Q: How does a small protein grip a site that mixes arginines and lysines, a patch of glutamates, a few greasy side chains and long stretches of loop backbone? That is the problem posed by ribosomal RNA small subunit methyltransferase G from Xanthomonas oryzae pv. oryzae.

The target sequence: MNDAALAPDVSAALERGLQAQSLDTAFAAPLLRYLALLVRWNKTYNLTAVRDPRAMVTRHLLDSLAMQPYIASGMLADLGTGPGLPGIPLAITRPQLQVTLVESNGKKARFMREALRHLELRNARVAESRAEALDEPTAYDHLTARALDTLAGIIAVGGHLLRPGGSLLAMKGIYPHEEIAALPEGWTMSEVHQLQVPGLDGERHLVVVRKA

The starting minibinder, 73 residues long: QLNLSDETREALRARLRELREQLRARAREQLDGDDDEGDPLSYNIYDIDFDAESLRIRQQIEAIERIFSAAAR

Predicted complex (target, then binder):
Amino acid sequence: MNDAALAPDVSAALERGLQAQSLDTAFAAPLLRYLALLVRWNKTYNLTAVRDPRAMVTRHLLDSLAMQPYIASGMLADLGTGPGLPGIPLAITRPQLQVTLVESNGKKARFMREALRHLELRNARVAESRAEALDEPTAYDHLTARALDTLAGIIAVGGHLLRPGGSLLAMKGIYPHEEIAALPEGWTMSEVHQLQVPGLDGERHLVVVRKA
Amino acid sequence: QLNLSDETREALRARLRELREQLRARAREQLDGDDDEGDPLSYNIYDIDFDAESLRIRQQIEAIERIFSAAAR
């Protein structure tokens, strides 16, 4: 579990998952470097409750990348990104995407700064801030969120960041009928994609909400 | 008989808020979130699936969400 905490079966599971998502398996190397760092830091800082590296492949890396086909380029703010999920996997696999990793927790922000340096990722930065306090109005083409909150709640704290005509991409489990029906004025659901995450049980939906 | 009264919808919304807060509280205990400071985005869906009780609470959330899905038809 030391430096060899990423056993060969972890690497093989990631490669199979990338293939199943139609992603270049060459991404496995930088994704495994991120995961190894997360495993090491998680021993000290409790950055995520998912502690098994095999489970992290599915629940962190492949789950994050399930939305990758829907975001190719532009300015992205990843709201409440935690240790950088989905933001860092997206930045690795979409070099034309510019990712701002929004997270208020100092320990998580320190981890992400180390991860960006270690990976030499030039298309991502850490914004150590609450989303509602980030003074970058209308600077972003996309927002992402995996937060345990409603669509309206996410919009209330982060919606000011999105340019008119931009989109919030929110990860949900069950199709969120009530949350969609409760969207505030000026925000409309444009798409919902049921996602398939290799090795993950349960439903996943990407809800795309456009700002007027 | 797929319609929910406004009173029933609000009761279910209130229950969802309670269940989400329960998951946040358990995630805070597990992740030692002493510096949480009430950030509404502090925890994501993977900070809440770490033991049997958290899974049970998530299953209750999903059950309510399915009620809303059935009513929307």

A: It uses two helices and the long loop between them. The helices reach the target's acidic patch around E178, while the loop runs past target R130, R146 and R59. Nothing here is measured in a lab: structures and outcomes alike come from predictions. Each mutant is built on the best design so far, the incumbent, and compared with it.

Q: What do the binder changes R24N, Q30E and F68N do? R24 hydrogen-bonds to the backbone of target L148, Q30 grazes target R51, and F68 rests on target E178.

A: Predicted affinity is about level, so the incumbent stays. E30 forms a salt bridge with target R51 while N24 loses the backbone bond, so gain and loss may cancel.

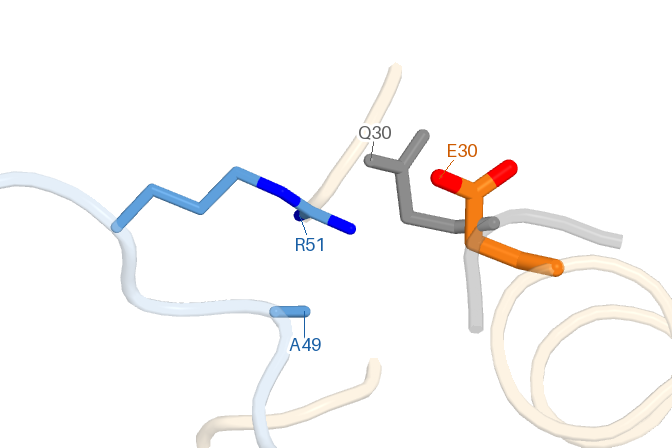
Q30E beside target A49 and R51, with the old side chain gray, the new one orange and target residues blue. In every panel, a dashed line is a polar contact in that particular model; only those that persist from model to model count as bonds in the text.

Q: What about R20N, I48V and D49W? R20 pairs with target E179, while in the loop I48 touches target L148 and D49 pairs with target R59.

A: The modelled interaction gets far weaker. V48 keeps its contact, but both salt bridges vanish. Removing charges that complement the target is the likely cost.

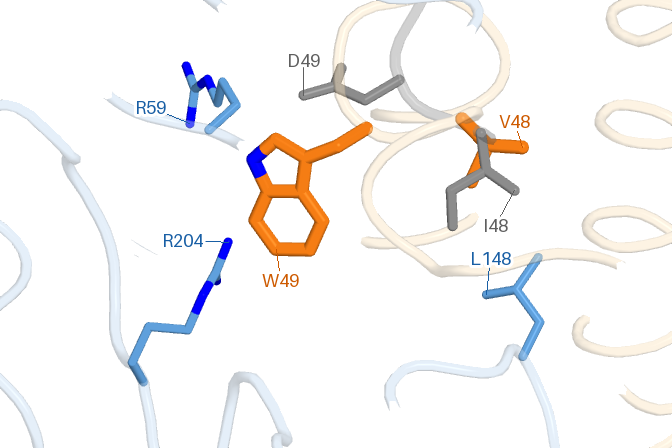
I48V and D49W with target R59, L148 and R204.

Q: Take R9K, E37K, G38A and N44L. R9 pairs with target E178, the backbones of E37 and G38 bond to target R130, and N44 lies against target R146.

A: This mutant underperforms in silico. L44 adds contact with target L85, but K9 and K37 lose their predecessors' bonds, and binder Y43 loses its backbone link to target L148. Those losses plausibly outweigh the extra packing.

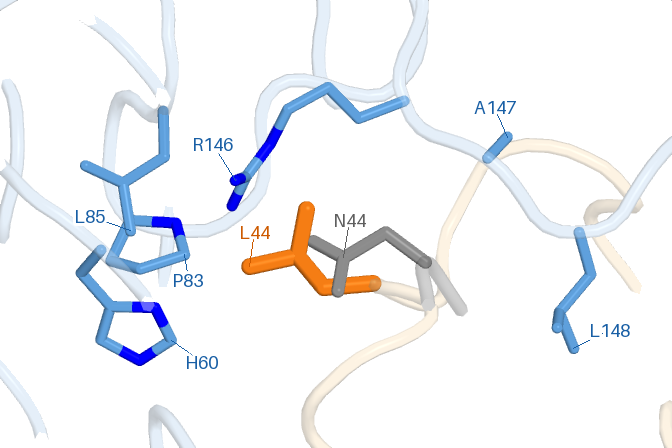
N44L among target residues including L85, R146 and L148.

Q: And R24K, D35N and I45Y? R24 bonds to target L148, while D35 and I45 only brush target N105 and R146, respectively.

A: Predicted affinity falls. K24 pairs with target D149 and Y45 leans on target L148, but the hydrogen bond from position 24 goes. Lysine may be a poor substitute for arginine's broad, hydrogen-donating head, though that change isn't isolated.

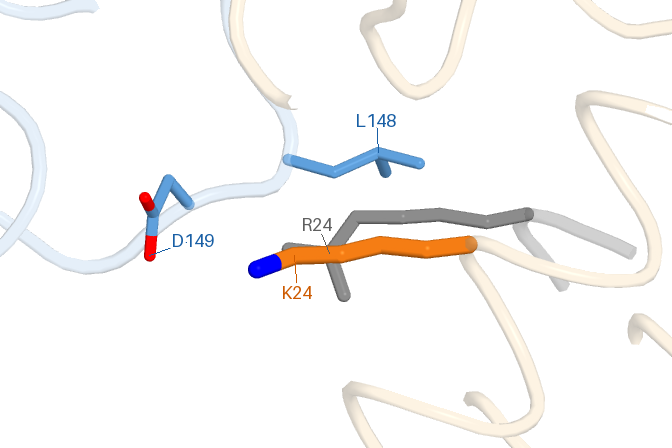
R24K next to target L148 and D149.

Q: Consider R9N, L31N, D39Q and E65F. R9 pairs with target E178, L31 covers target T48 and A49, D39 bonds to target S104, and E65 sits near target E179.

A: It underperforms badly in silico. The binder cannot be placed reliably, so there are no new contacts to interpret and no way to single out a cause.

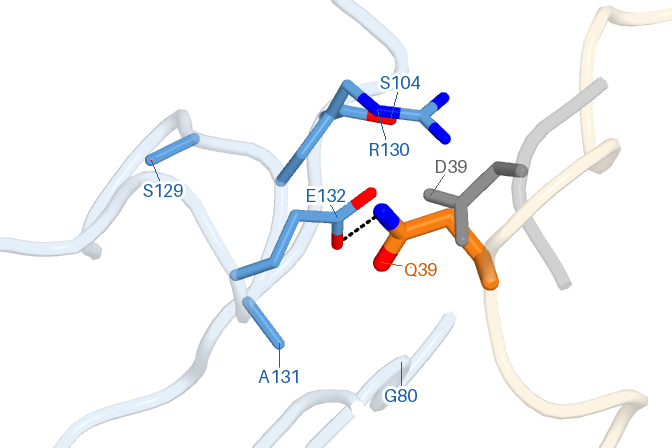
D39Q with nearby target residues including S104, R130 and E132.

Q: How do E37N, Y46Q and E62Q fare? E37's backbone bonds to target R130, Y46 bonds to target D63 and R204, and E62 touches target I174.

A: Predicted affinity rises slightly, and this becomes the incumbent. N37 adds a bond to target S104, Q46 bonds to target R59, and binder D47 gains a salt bridge with target R146. Replacing the bulky ring may let the loop settle differently, but the changes share the credit.

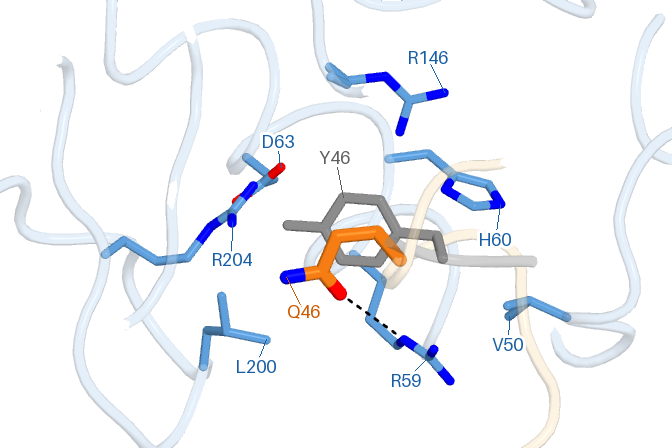
Y46Q amid target residues including R59, D63 and R204.

Q: From there, what of D36E, N44S and S69H? D36 has no stable partner, N44 lies against target R146, and S69, in the second helix, bonds to target H177.

A: The mutant is predicted to bind more weakly. S44 gains hydrogen bonds to target R146, but H69 trades the bond for contact with target Y175. Binder N37 and I45 also lose bonds, which may contribute.

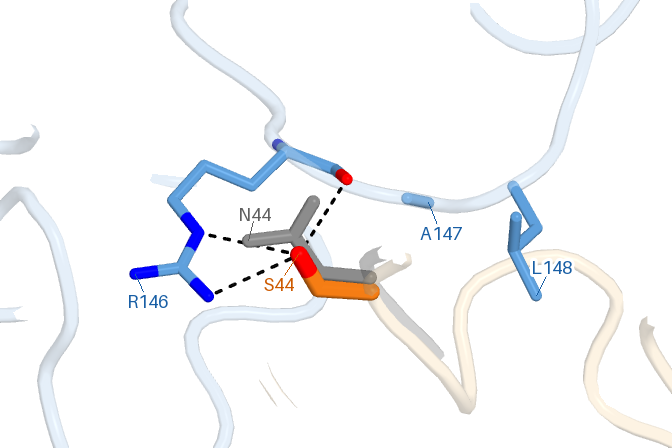
N44S beside target R146, A147 and L148.

Q: Suppose the changes are Y43I, N44S, I61M and E65K. Y43 pairs backbones with target L148, N44 touches target R146, I61 has no regular contact, and E65 touches target I174 near target E179.

A: That outperforms the incumbent in silico, and all four changes carry forward. I43 keeps the backbone pairing, and S44 bonds to both backbone and side chain of target R146. K65 removes an acid from beside an acid. Less repulsion and a well-placed hydroxyl could both help, although N44S also appears in the preceding mutant.

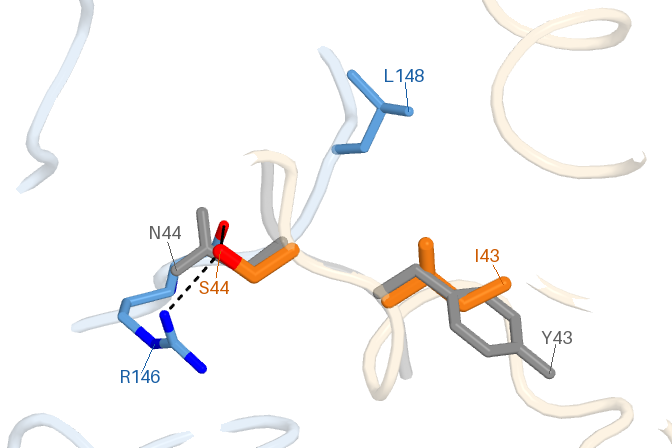
N44S and Y43I with target R146 and L148.

Q: What happens with L31M, G38A and I45V? L31 covers target N46, T48 and A49, while G38 skims target R130 and I45 skims target R59.

A: The modelled interaction is essentially unchanged, and the incumbent stays. M31 also reaches target L47, A38's backbone bonds to target R130, and V45 meets target L148. Binder S44 loses a bond to target R146, perhaps offsetting these gains.

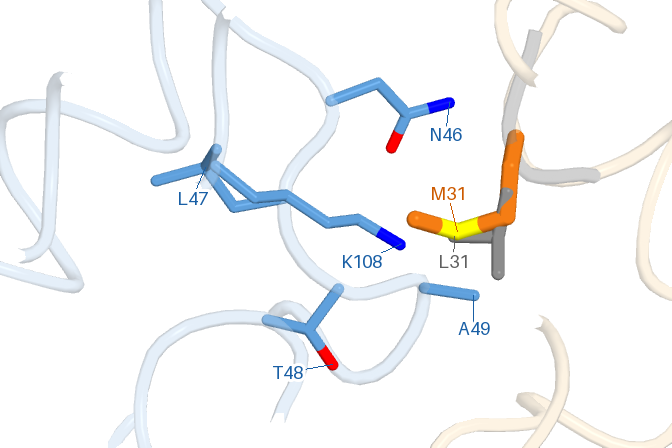
L31M with target N46 through A49 and K108.

Q: And L31M with D32G, D36E and S69H? L31 sits as before, D32 grazes target N46, D36 grazes target S104, and S69 bonds to target H177.

A: Here predicted affinity falls, although M31 adds a backbone bond to target N46 and H69 still bonds to target H177. Binder Q30 loses its contacts, so glycine may loosen the end of the first helix.

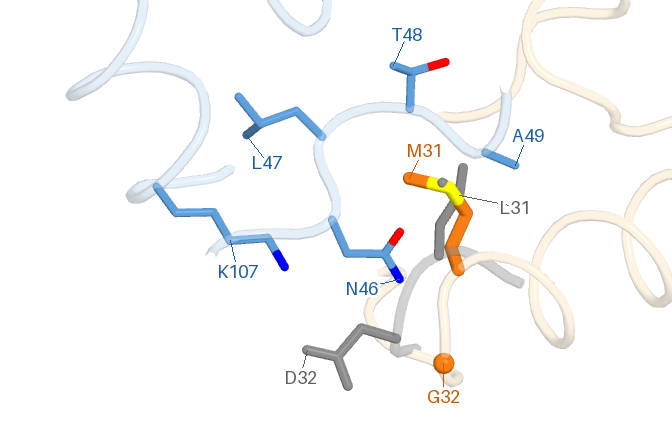
L31M and D32G with target N46 through A49 and K107.

Q: What about E10A, R17A and I45V? E10 and R17, in the first helix, have no lasting target contact, and I45 skims target R59.

A: The modelled interaction gets slightly stronger, making this the incumbent. V45's backbone bonds to target R59, and binder L16 settles against target E178. The alanines may favor the helix, but that is conjecture, and I45V brings no gain in its earlier combination.

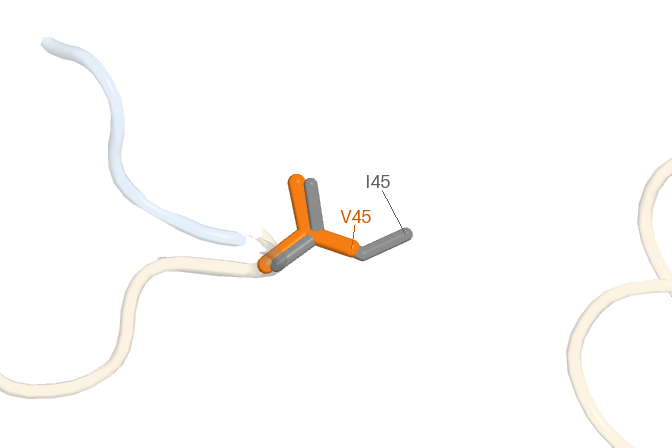
I45V, with no target residue near enough to draw.

Q: Take L16N, D32T and V45M. L16 rests on target E178, D32 bonds to target N46, and V45's backbone bonds to target R59.

A: It underperforms in silico. M45 engages target R146 and L148 instead, while N16 and T32 lose the old contacts. The new packing apparently does not repay those losses.

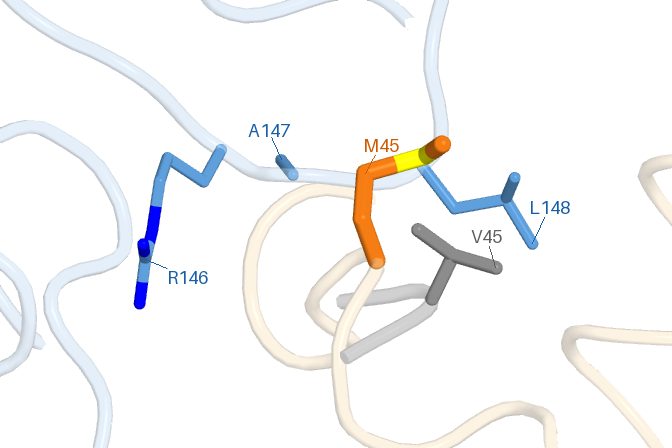
V45M near target R146, A147 and L148.

Q: How about D32N, Q46D and F68H? D32 bonds to target N46, Q46 bonds to target R59 and lies against target D63, and F68 touches target E178.

A: Weaker binding is predicted. D46 gains salt bridges with target R146 and R204 but sits close to target D63, where repulsion may spoil the benefit. N32 also loses its bond, while H68 keeps its contact.

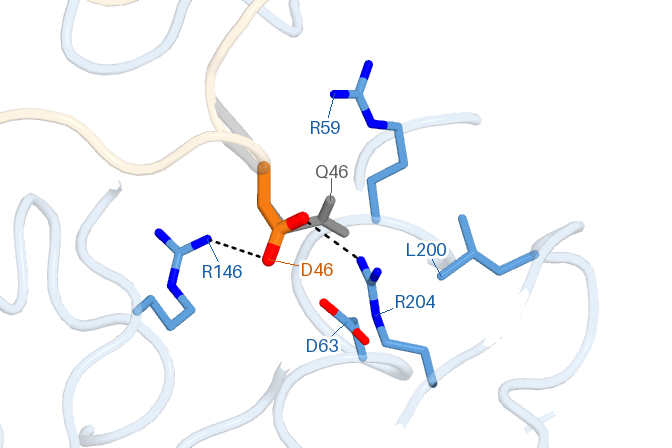
Q46D among target R59, D63, R146, L200 and R204.

Q: And R24L, D36H and Q46L? R24 bonds to target L148 and pairs with target D149, D36 brushes target R130, and Q46 bonds to target R59.

A: The modelled interaction weakens, despite new bonds from H36 to target S104 and G106. Both leucines preserve packing, but their side chains cannot make hydrogen bonds or salt bridges, which probably matters here.

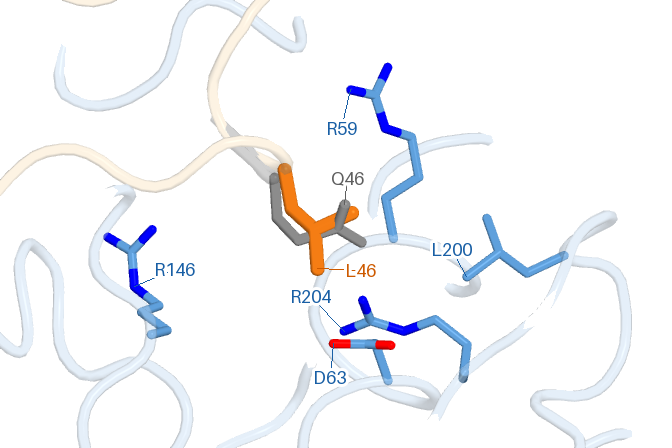
Q46L among target R59, D63, R146, L200 and R204.

Q: Consider Q30Y, G38E and D47Q. Q30 contacts target N46 and A49, and G38 skims target R130. D47 touches target T48, pairs backbones with target A49 and forms a salt bridge with target R146.

A: Predicted affinity falls steeply. Q47 is left with a bond to the backbone of target L47, and Y30 loses the bond to target N46. The aspartate may tie separate target loops together, though the other changes could also hurt.

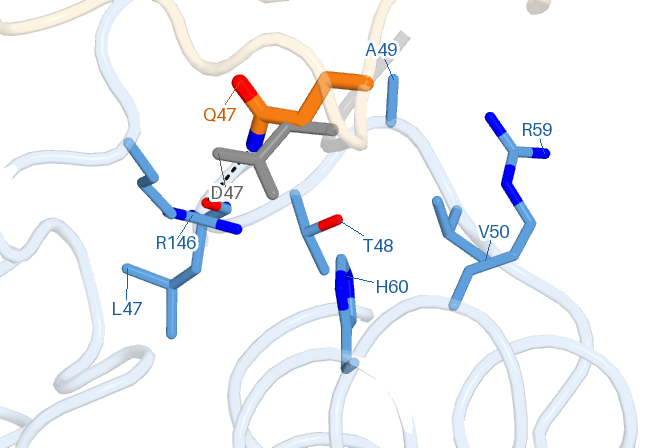
D47Q with target residues including L47, T48, A49 and R146.

Q: What do R20H, I43F and V45D do? R20 lies on target L148 and D149, I43 packs and pairs backbones with target L148, and V45 bonds to target R59.

A: The mutant is predicted to bind far more weakly. H20 bonds to the target backbone and D45 pairs with target R204, but the bond to target R59 goes. F43 stops packing against target L148, and binder R24 loses its bond there. A displaced loop is plausible, though the contacts hardly explain so large a drop.

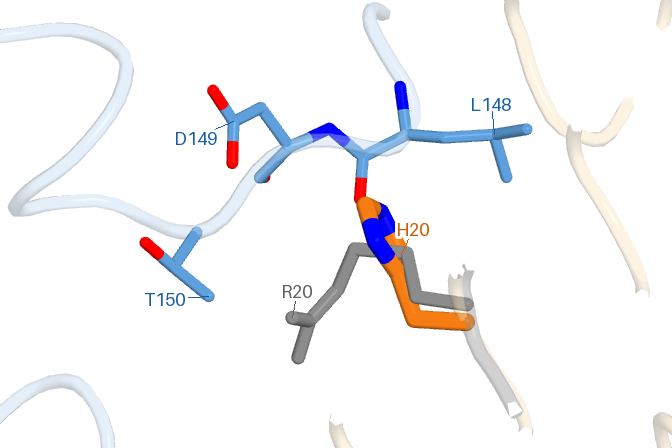
R20H beside target L148, D149 and T150.

Q: What of L31M, S42A and S69H? L31 covers target N46, T48 and A49, S42's backbone bonds to target K108, and S69 now only grazes target Y175 and H177.

A: In silico, it underperforms. M31 bonds to target N46 and H69 to target H177, but A42 loses the backbone bond. Every mutant carrying S69H so far falls behind, which casts suspicion on it without isolating it.

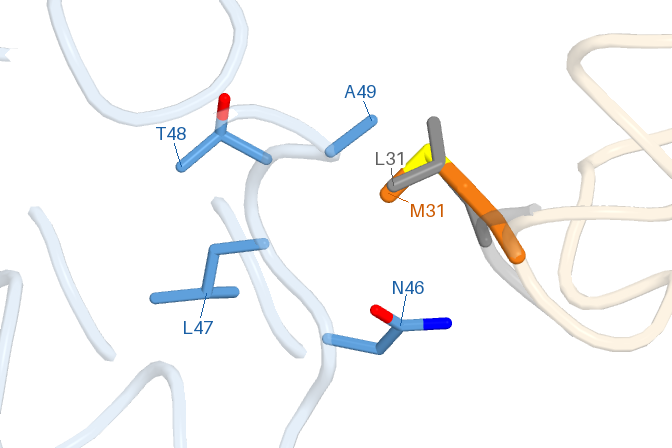
L31M against target N46, L47, T48 and A49.

Q: Suppose the changes are N37E, G38D and K65E. N37's backbone bonds to target R130, G38 skims it, and K65 now pairs with target E178 and E179.

A: Predicted affinity drops. D38 takes over the backbone bond, but E65 replaces salt bridges with a like charge near target E179. That suggests acid is unwelcome there, although the loop changes too.

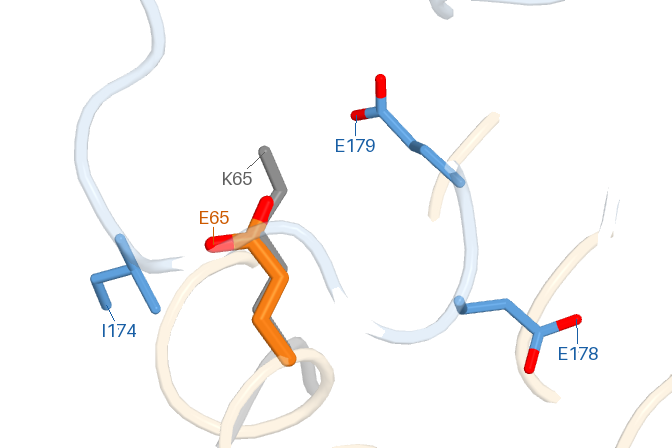
K65E near target I174, E178 and E179.

Q: And G38A, D39G and V45I? G38 skims target R130, D39 lies against it and bonds to target S104, and V45 bonds to target R59.

A: The modelled interaction gets weaker. A38 and I45 behave much like their predecessors, whereas G39 loses both bond and packing, making the missing aspartate the likeliest cause.

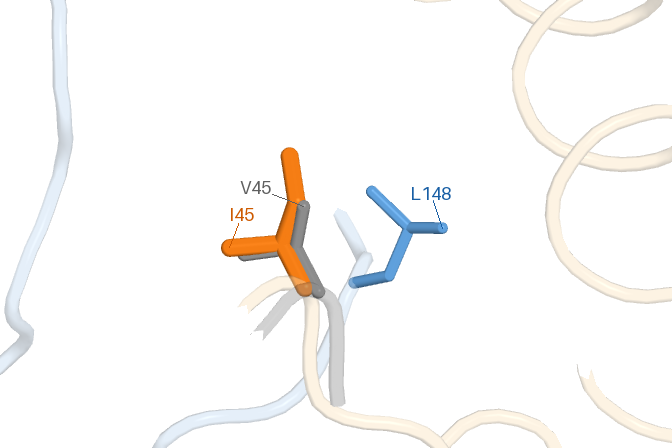
V45I beside target L148.

Q: Which design comes out best overall?

A: The incumbent carrying E10A, R17A, E37N, Y43I, N44S, I45V, Y46Q, I61M, E62Q and E65K. It far outperforms the start in silico, and its interface is predicted with confidence.

Its sequence: QLNLSDETRAALRARLAELREQLRARAREQLDGDDDNGDPLSISVQDIDFDAESLRIRQQMQAIKRIFSAAAR

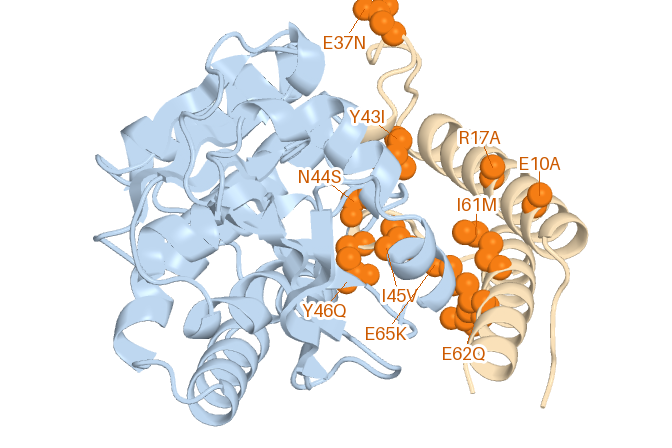
The final complex, with the target pale blue, the binder pale orange and side chains that differ from the start as orange spheres.

Q: So what does this target want from a binder?

A: The changes come in groups, so each preference is an inference. The predictions favor a loop that follows the target's backbone and offers compact polar side chains: aspartate at 39 for target S104, serine at 44 and aspartate at 47 for target R146, and neutral glutamine at 46 between target R59 and D63. Binder L41 supplies hydrophobic packing against target L79, A147 and V157, while binder I43 and V45 make backbone bonds to target L148 and R59.

On the helices, they favor arginines at 20 and 24 by target L148 and D149, a hydrophobic residue at 31 over target T48 and A49, and lysine at 65 facing target E178 and E179.

They disfavor combinations that put acids at binder positions 45, 46 or 65, place histidine at 69, or strip the charges from 20, 39, 47 or 49. New contacts often fail to raise predicted affinity when existing bonds are lost along the way.